# Nanobody mutations against chorismate mutase

Target, chorismate mutase from Thermanaerothrix: MSLIAIRGAITCDENSTAAILDATRQLMSALIDKNHLDPNHVISIIFSATPDLNAAYPAQAVRQMGWSQVPMLCLQEMYVTESLPRCLRVLIHYEATSPLSPCHVYLGDAQSLRPDWAHMNK

Starting nanobody, numbered sequentially: QVQLVETGGGLVQAGGSLRLSCATSGFTIRLYAMGWYRQAPGKERELVASIDFFGDTNYADSVKGRFTISRDNAKNTISLEMNSLKPDDTAVYYCNIIEATGSEYDNWGQGTQVTVSS

The two are predicted to dock like this:
């Protein structure tokens, strides 16, 4: 058993309930699929949204996926000037049954938040 | 636009079987927990079967062992196989997401009538 943290981010096209929940479902499904998450081993999920996204709680999308038992918190992301707008971020605390390298997921314009791996190849 | 179309109902004798189908459009059912509900005259709509994102199913005690929910993500359809039907199963059957009430999915199809004669 090992404790790991898994990160993700996605951008929304607009500040609407549908857009926020659709973006959240896309991000969560990708995180679940790429990390093979067992819902019974998730300790907590923490969402943040930039101030320009306030039409819905991202946690509602997780409940609509049928995953209502996990402890969740939805936060407003710290305001930083000129930062990436309309961005949803997630942090998952997970208890893995075997050693696991987390697969972090960055979708939409949030791909700019992904570490630059290009300098790892000559 | 979200649409939910229930089919497959009809009149059967007690002990018989039916298979209901729900054609969905306007959303990707793979990303939701989906359910079959039923509503008998004068009663509240009740959830009888569900299937979540992970494929885990749950059933009301009154139908457990007799009903089977399934989902075809490629066809965007949900099905309910009903066996050993009883007169108490008589109702209009509906499909929708779980937690549809109070959300943007608080719209229901016309349902499909199931009538079980004794």
């Amino acid at each position: 058993m090992s404790l790991i943290a898994i990160r993700g981010a996605i951008t929304c096209d607009e500040n609407s309930t549908a857009a926020i929940l659709d973006a959240t479902r896309q991000l969560m499904s990708a995180l679940i699929d790429k990390n093979h998450l067992d819902p019974n081993h998730v300790i907590s999920i923490i969402f943040s949204a930039t101030p320009d996204l306030n039409a819905a709680y991202p946690a509602q999308a997780v409940r609509q996926m049928g995953w209502s038992q996990v402890p969740m918190l939805c936060l407003q992301e710290m305001y930083v000037t000129e930062s990436l707008p309309r961005c949803l971020r997630v942090l998952i605390h997970y208890e893995a049954t075997s050693p696991l390298s987390p697969c972090h997921v960055y979708l939409g314009d949030a791909q700019s938040l992904r570490p630059d791996w290009a300098h790892m190849n000559k | 636009q979200v649409q939910l179309v229930e089919t497959g109902g009809g009149l059967v004798q007690a002990g018989g079987s039916l298979r209901l189908s729900c054609a969905t459009s306007g959303f990707t059912i793979r990303l939701y927990a989906m359910g079959w509900y039923r509503q008998a005259p004068g009663k509240e709509r009740e959830l009888v079967a569900s299937i979540d994102f992970f494929g885990d199913t749950n059933y009301a005690d009154s139908v457990k062992g007799r009903f089977t929910i399934s989902r075809d993500n490629a066809k965007n359809t949900i099905s309910l196989e009903m066996n050993s039907l009883k007169p108490d199963d008589t109702a209009v059957y509906y499909c929708n997401i779980i937690e549809a009430t109070g959300s943007e999915y608080d719209n229901w199809g016309q349902g499909t009538q199931v009538t079980v004669s004794s």

All structures and binding effects here are computed, and none has been measured.

## CDR1 and CDR2 against the target's helices

Trial 1. Will Y32->D and A33->M let the binder engage the target more strongly?

Prediction: No, far less strongly. In CDR1, Y32 packs against and hydrogen-bonds to target R25, while A33 pairs backbones with target Q64. The variant has no reliable pose; losing the ring or crowding that pairing could be responsible.

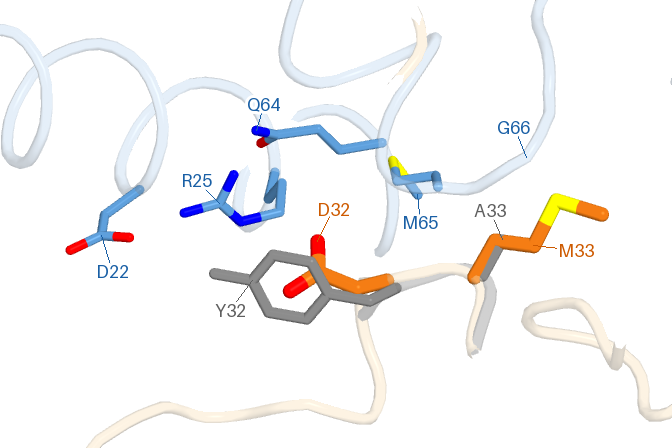
Y32->D and A33->M overlaid on the parent's pose near target R25 and Q64, with old side chains gray, new ones orange and target residues blue. The close-ups each come from a single predicted structure, whose polar contacts are dashed; some don't hold up in repeat predictions, and the text doesn't count them.

Trial 2. Do F53->L and Y105->F increase binding, decrease it or leave it unchanged?

Prediction: Decreased. CDR2's F53 rests on target S29, I32 and M65, whereas CDR3's Y105 only grazes the target. Leucine may cover that patch less well, but the variant's placement is uncertain.

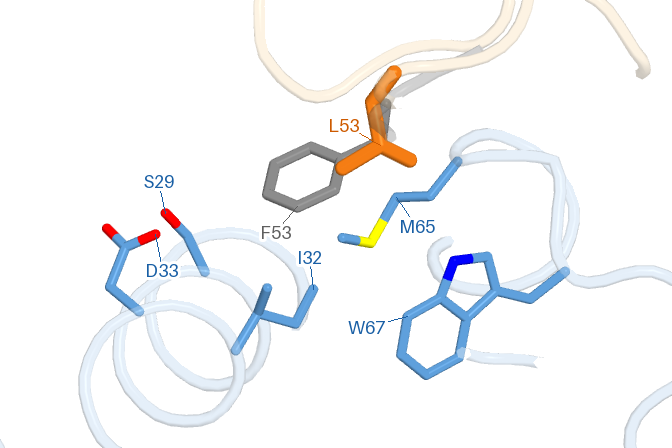
F53->L near target S29, I32 and M65.

Trial 3. Should we worry that Y32->F and D52->N might wreck binding?

Prediction: No, they should enhance it. F32 gives up the hydrogen bond to target R25 but packs on both R25 and Q64. In CDR2, D52 hardly reaches the target, whereas neutral N52 nestles against target G66 and hydrogen-bonds to its backbone. Either could explain the gain, and this variant becomes the parent.

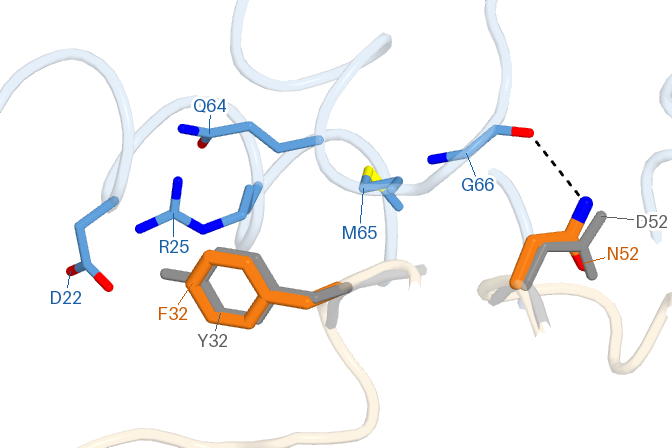
Y32->F and D52->N near target R25, Q64 and G66.

Trial 4. Will L31->V and F53->R strengthen binding?

Prediction: No, it is far weaker. CDR1's L31 lies against target R25, which the shorter valine only brushes. R53 trades hydrophobic packing for a hydrogen bond to target S29 and a salt bridge with target D33. Binder R30 loses its own bridge to D33, and N52 leaves G66. New CDR3 contacts apparently cannot compensate.

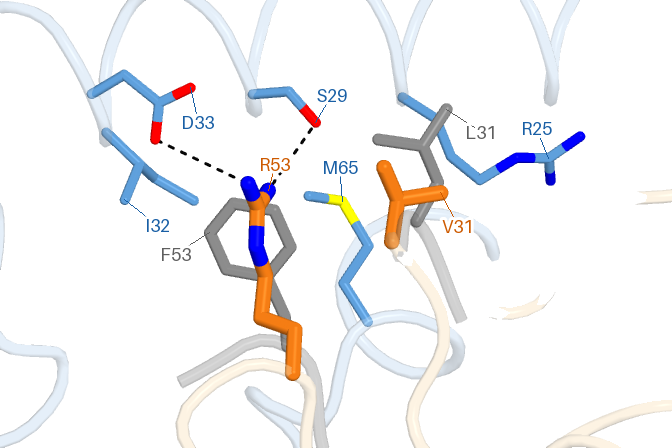
F53->R and L31->V near target R25, S29 and D33.

Trial 5. How would you classify the effect of I29->V, F53->Y and I98->V on binding?

Prediction: Increased. Y53 keeps the ring's packing and the backbone bond to target M65, adding a hydrogen bond to target D33. Binder Y105 also gains one to target R25. Positions 29 (CDR1) and 98 (CDR3) make no lasting contact before or after, though they might shape their loops. All three mutations pass into the new parent.

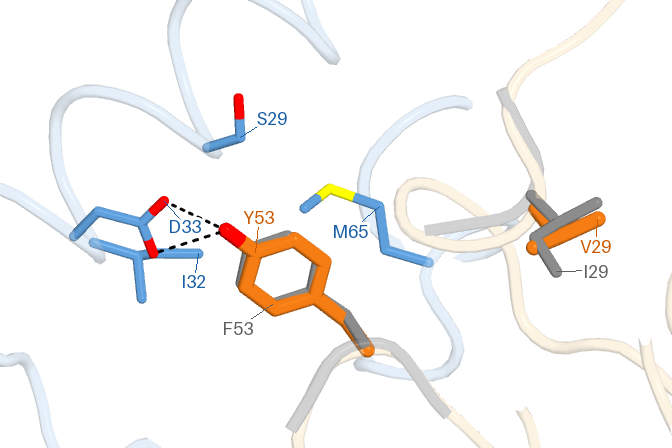
F53->Y and I29->V, with target S29, I32, D33 and M65.

Trial 6. Are R30->Y, L31->V and Y53->W cause for concern?

Prediction: Yes, binding worsens sharply. No dependable pose emerges. Tyrosine cannot replace the salt bridge from CDR1's R30 to target D33, valine has less reach toward target R25, and tryptophan may overfill the site of Y53.

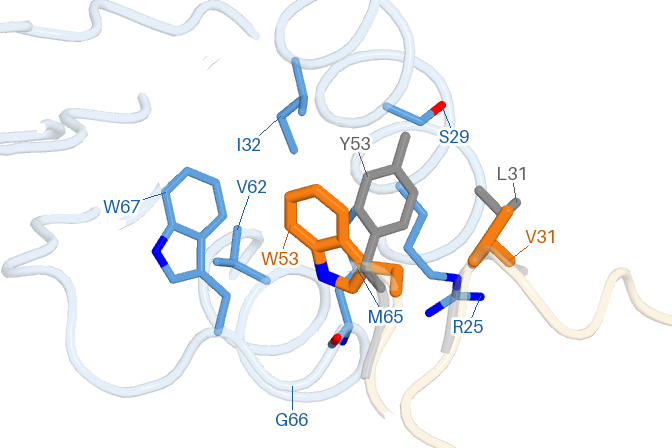
Y53->W and L31->V overlaid on the parent's pose near target R25, I32 and M65.

Trial 7. Will F32->Y and Y53->W tighten the binder's hold?

Prediction: No, they loosen it greatly. The variant cannot be placed with confidence. Since the starting design accommodates Y32, suspicion falls on the bulkier W53 beside target I32 and M65.

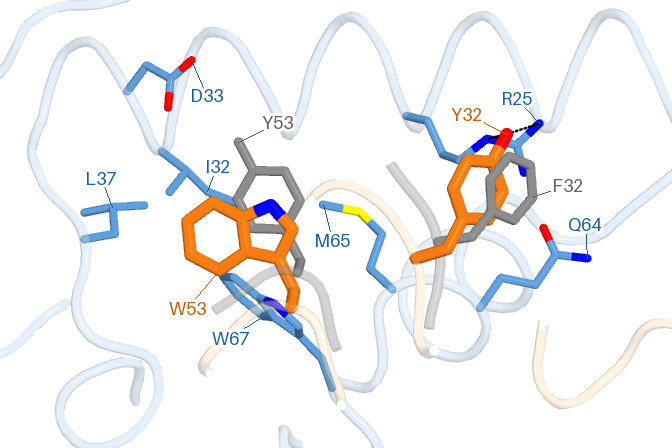
Y53->W and F32->Y near target R25, I32 and M65.

## CDR3 and the face around target R25

Trial 8. With F32->L, E104->T and Y105->E, does binding rise, fall or hold steady?

Prediction: It falls steeply. L32 still packs on target R25 and Q64. In CDR3, T104 loses glutamate's faint contacts, and E105 loses tyrosine's hydrogen bond to R25. An opposite charge nearby does not guarantee a salt bridge.

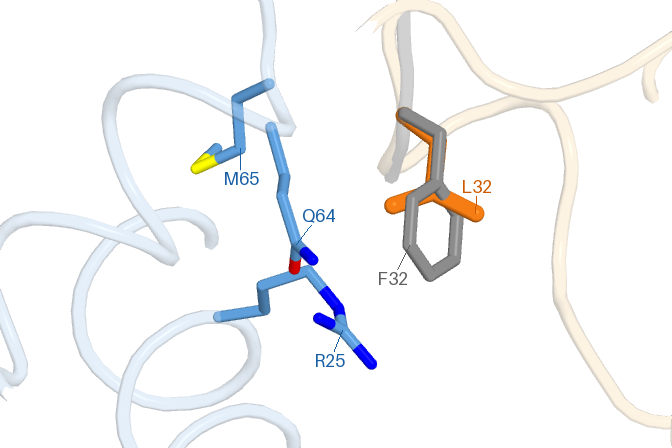
F32->L near target R25, Q64 and M65.

## The patch around target I32 and its neighbours

Trial 9. Should we fear for binding with A33->M and F54->W?

Prediction: Yes, it gets much worse. M33 keeps the backbone bond to target Q64 and adds packing on G66. CDR2's F54 sits against target I32, P39 and W67; tryptophan does too, adding a hydrogen bond to target L37's backbone. These contacts do not explain the loss.

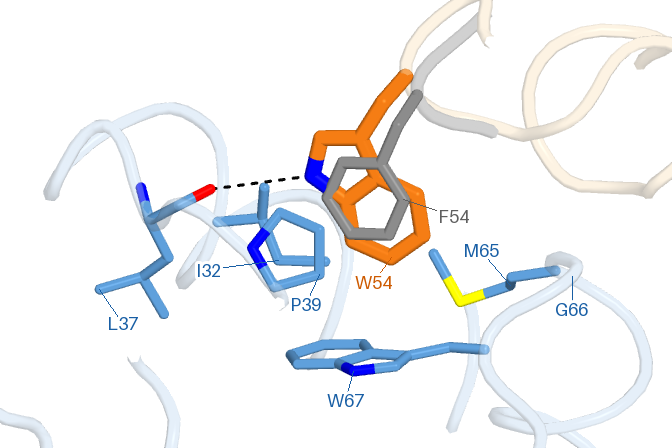
F54->W near target I32, L37, P39 and W67.

Trial 10. Will R30->K, Y53->V and F54->Y give stronger binding?

Prediction: No, far weaker. The pose is unresolved. Lysine keeps the charge that suits target D33, but valine removes the ring lying on target M65, and Y54 brings a hydroxyl to a hydrophobic patch.

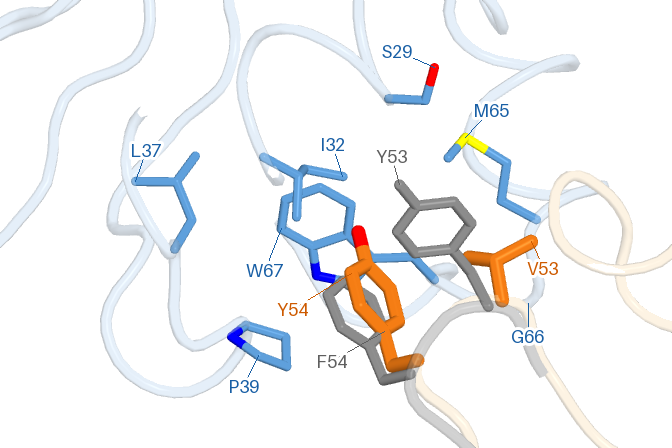
F54->Y and Y53->V overlaid on the parent's pose near target I32, P39 and M65.

Trial 11. Is binding increased, decreased or unchanged by L31->F and F54->Y?

Prediction: Greatly decreased. Both side chains grow, one beside target R25 and the other beside target P39 and W67. Crowding is plausible, though no trustworthy pose confirms it.

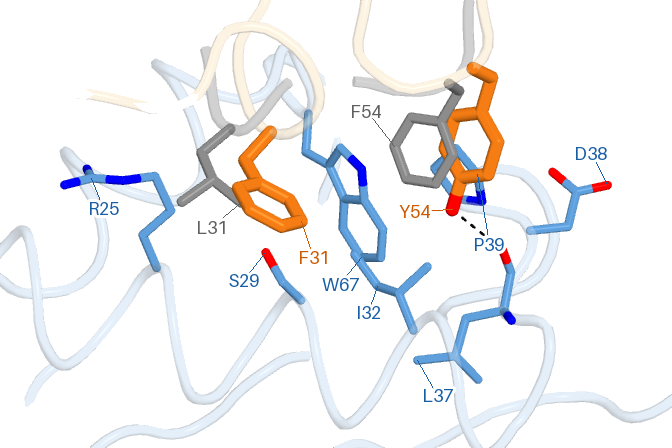
F54->Y and L31->F near target R25, P39 and W67.

Trial 12. Might R30->K, A33->T and F54->L spoil binding?

Prediction: Yes, severely. The binder finds no convincing placement. Lysine alters the salt bridge to target D33, threonine adds a branch beside the backbone bond to target Q64, and leucine replaces the ring against target W67. Any of these could matter.

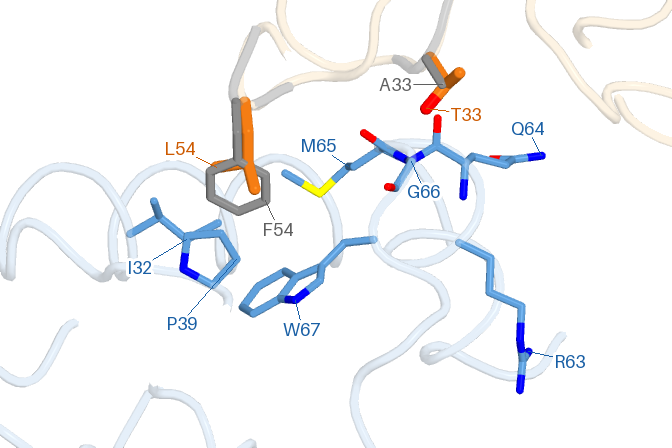
F54->L and A33->T overlaid on the parent's pose near target P39, Q64 and W67.

## Contacts from target R25 to G66

Trial 13. Will L31->Y, F32->V and Y105->T improve engagement?

Prediction: No, it is much weaker. Y31 extends its packing from target R25 to S29, and V32 still touches R25 and Q64, but T105 loses the hydrogen bond to R25. New CDR3 contacts with target Q60 and Q64 seem not to offset the two lost rings.

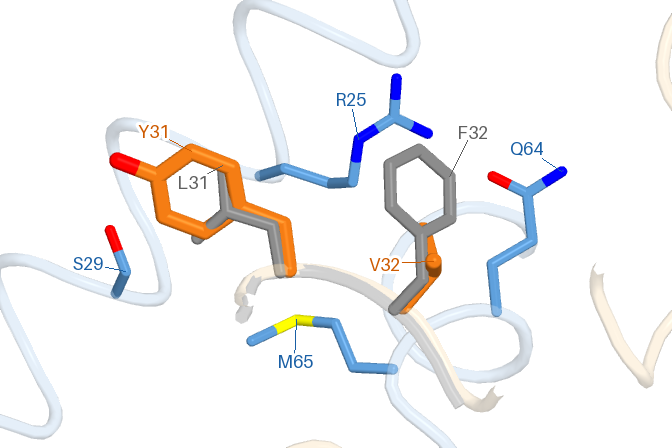
L31->Y and F32->V near target R25, S29 and Q64.

Trial 14. Which way, if any, do A33->I and F54->W move binding?

Prediction: Down, by a lot. I33 keeps its backbone bond and packs on target Q64 and G66, while binder F32 loses Q64. W54 retains phenylalanine's partners. Binder Y53 and Y105 gain hydrogen bonds to target S29 and D22, respectively, so the contacts give no clear explanation; extra bulk may strain the fit.

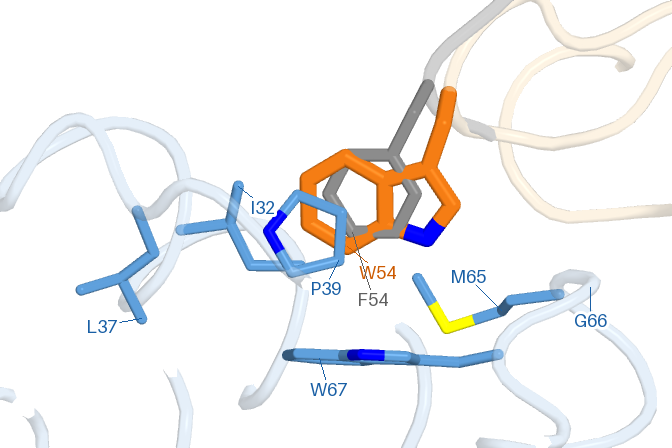
F54->W near target I32, P39 and W67.

Trial 15. Do Y53->F and T57->I put binding at risk?

Prediction: No, they seem to leave it about the same. F53 loses the hydrogen bond to target D33 but keeps its packing and backbone bond. Position 57 in CDR2 makes no steady contact either way. The ring at 53 appears to matter more than the hydroxyl. The parent stays.

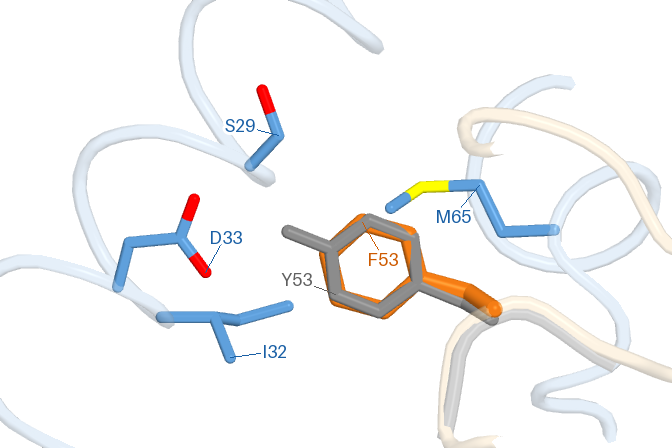
Y53->F near target S29, I32, D33 and M65.

Trial 16. Will A33->N, Y53->M and Y105->Q make the binder hold more firmly?

Prediction: No, far less firmly. There is no credible pose. Flexible side chains replace the rings that meet target M65 and R25, and asparagine adds polar bulk beside target Q64, any of which might unsettle the fit.

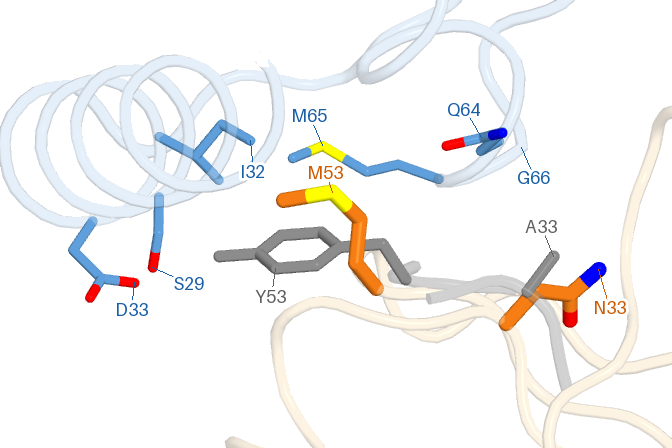
Y53->M and A33->N near target I32, Q64 and M65.

Trial 17. How should we classify binding after L31->F, F54->Y and I97->L?

Prediction: Greatly decreased. The pose is again uncertain. CDR3's I97 only skims target Q64 in the parent, and changing it does not rescue the pair from trial 11.

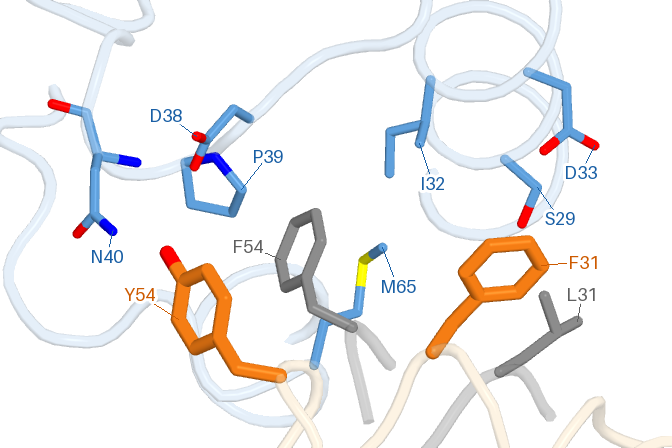
F54->Y and L31->F near target S29, I32 and P39.

Trial 18. Should L31->F, F32->L and Y53->F worry us?

Prediction: Yes, binding drops substantially. F31 packs on target R25 and now S29, L32 keeps R25 and Q64, and F53 loses the bond to target D33. Binder E104 gains a hydrogen bond to Q64. Since trial 15 tolerates F53, the CDR1 mutations are likelier causes, though their contacts do not show why.

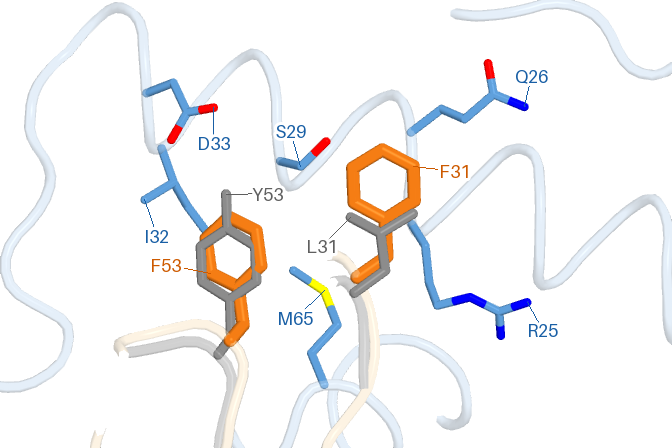
Y53->F and L31->F near target R25, S29 and D33.

Trial 19. Will L31->Y, F32->Y and Y53->D let the binder engage more strongly?

Prediction: No, far less strongly. No pose is well supported. Both tyrosines add bulk near target R25, while aspartate removes the ring from target I32 and M65 and may be repelled by target D33.

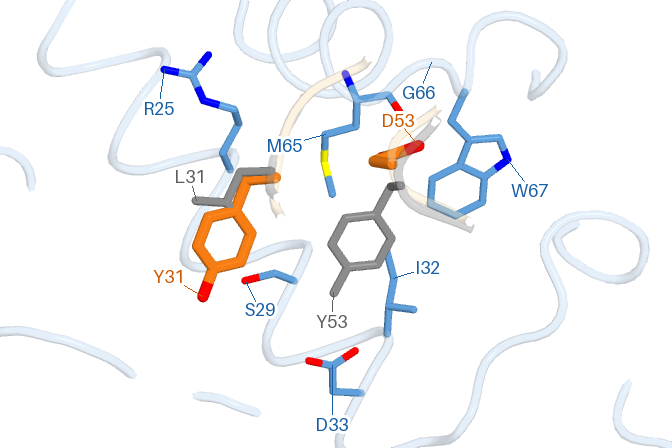
Y53->D and L31->Y overlaid on the parent's pose near target R25, I32 and D33.

## What this target wants

The best design comes from trial 5 and carries I29->V, Y32->F, D52->N, F53->Y and I98->V. Its modelled interface is confident, and its predicted binding is far better than the starting nanobody's.

Final sequence: QVQLVETGGGLVQAGGSLRLSCATSGFTVRLFAMGWYRQAPGKERELVASINYFGDTNYADSVKGRFTISRDNAKNTISLEMNSLKPDDTAVYYCNIVEATGSEYDNWGQGTQVTVSS

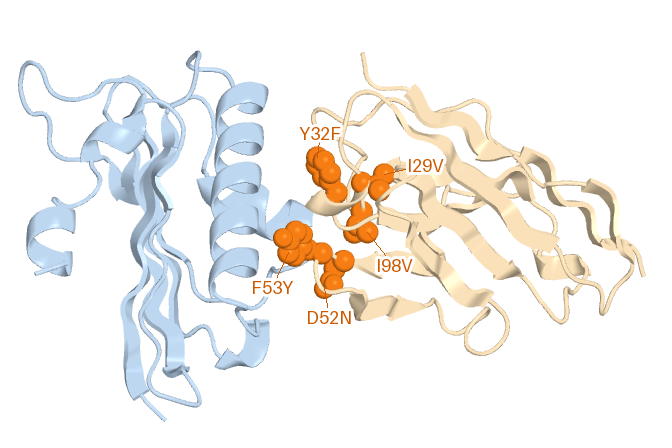
The final complex, with the target pale blue, the binder pale orange and the changed side chains as orange spheres.

The predictions favor an interface carried by CDR1 and CDR2. In CDR2, they favor tyrosine or phenylalanine at 53 against target S29, I32 and M65, phenylalanine at 54 against target I32, P39 and W67, and neutral N52 at target G66's backbone. In CDR1, they favor positively charged R30 opposite target D33, aliphatic L31 and aromatic F32 on target R25, and a small A33 pairing backbones with target Q64. CDR3's Y105 adds a hydrogen bond to R25.

They disfavor tryptophan or non-aromatic residues at 53, replacing F54 or L31, enlarging A33, and removing the rings at 32 or 105. Because mutations always come in groups, these preferences are inferences, but added contacts repeatedly fail to improve predicted binding when those side chains change.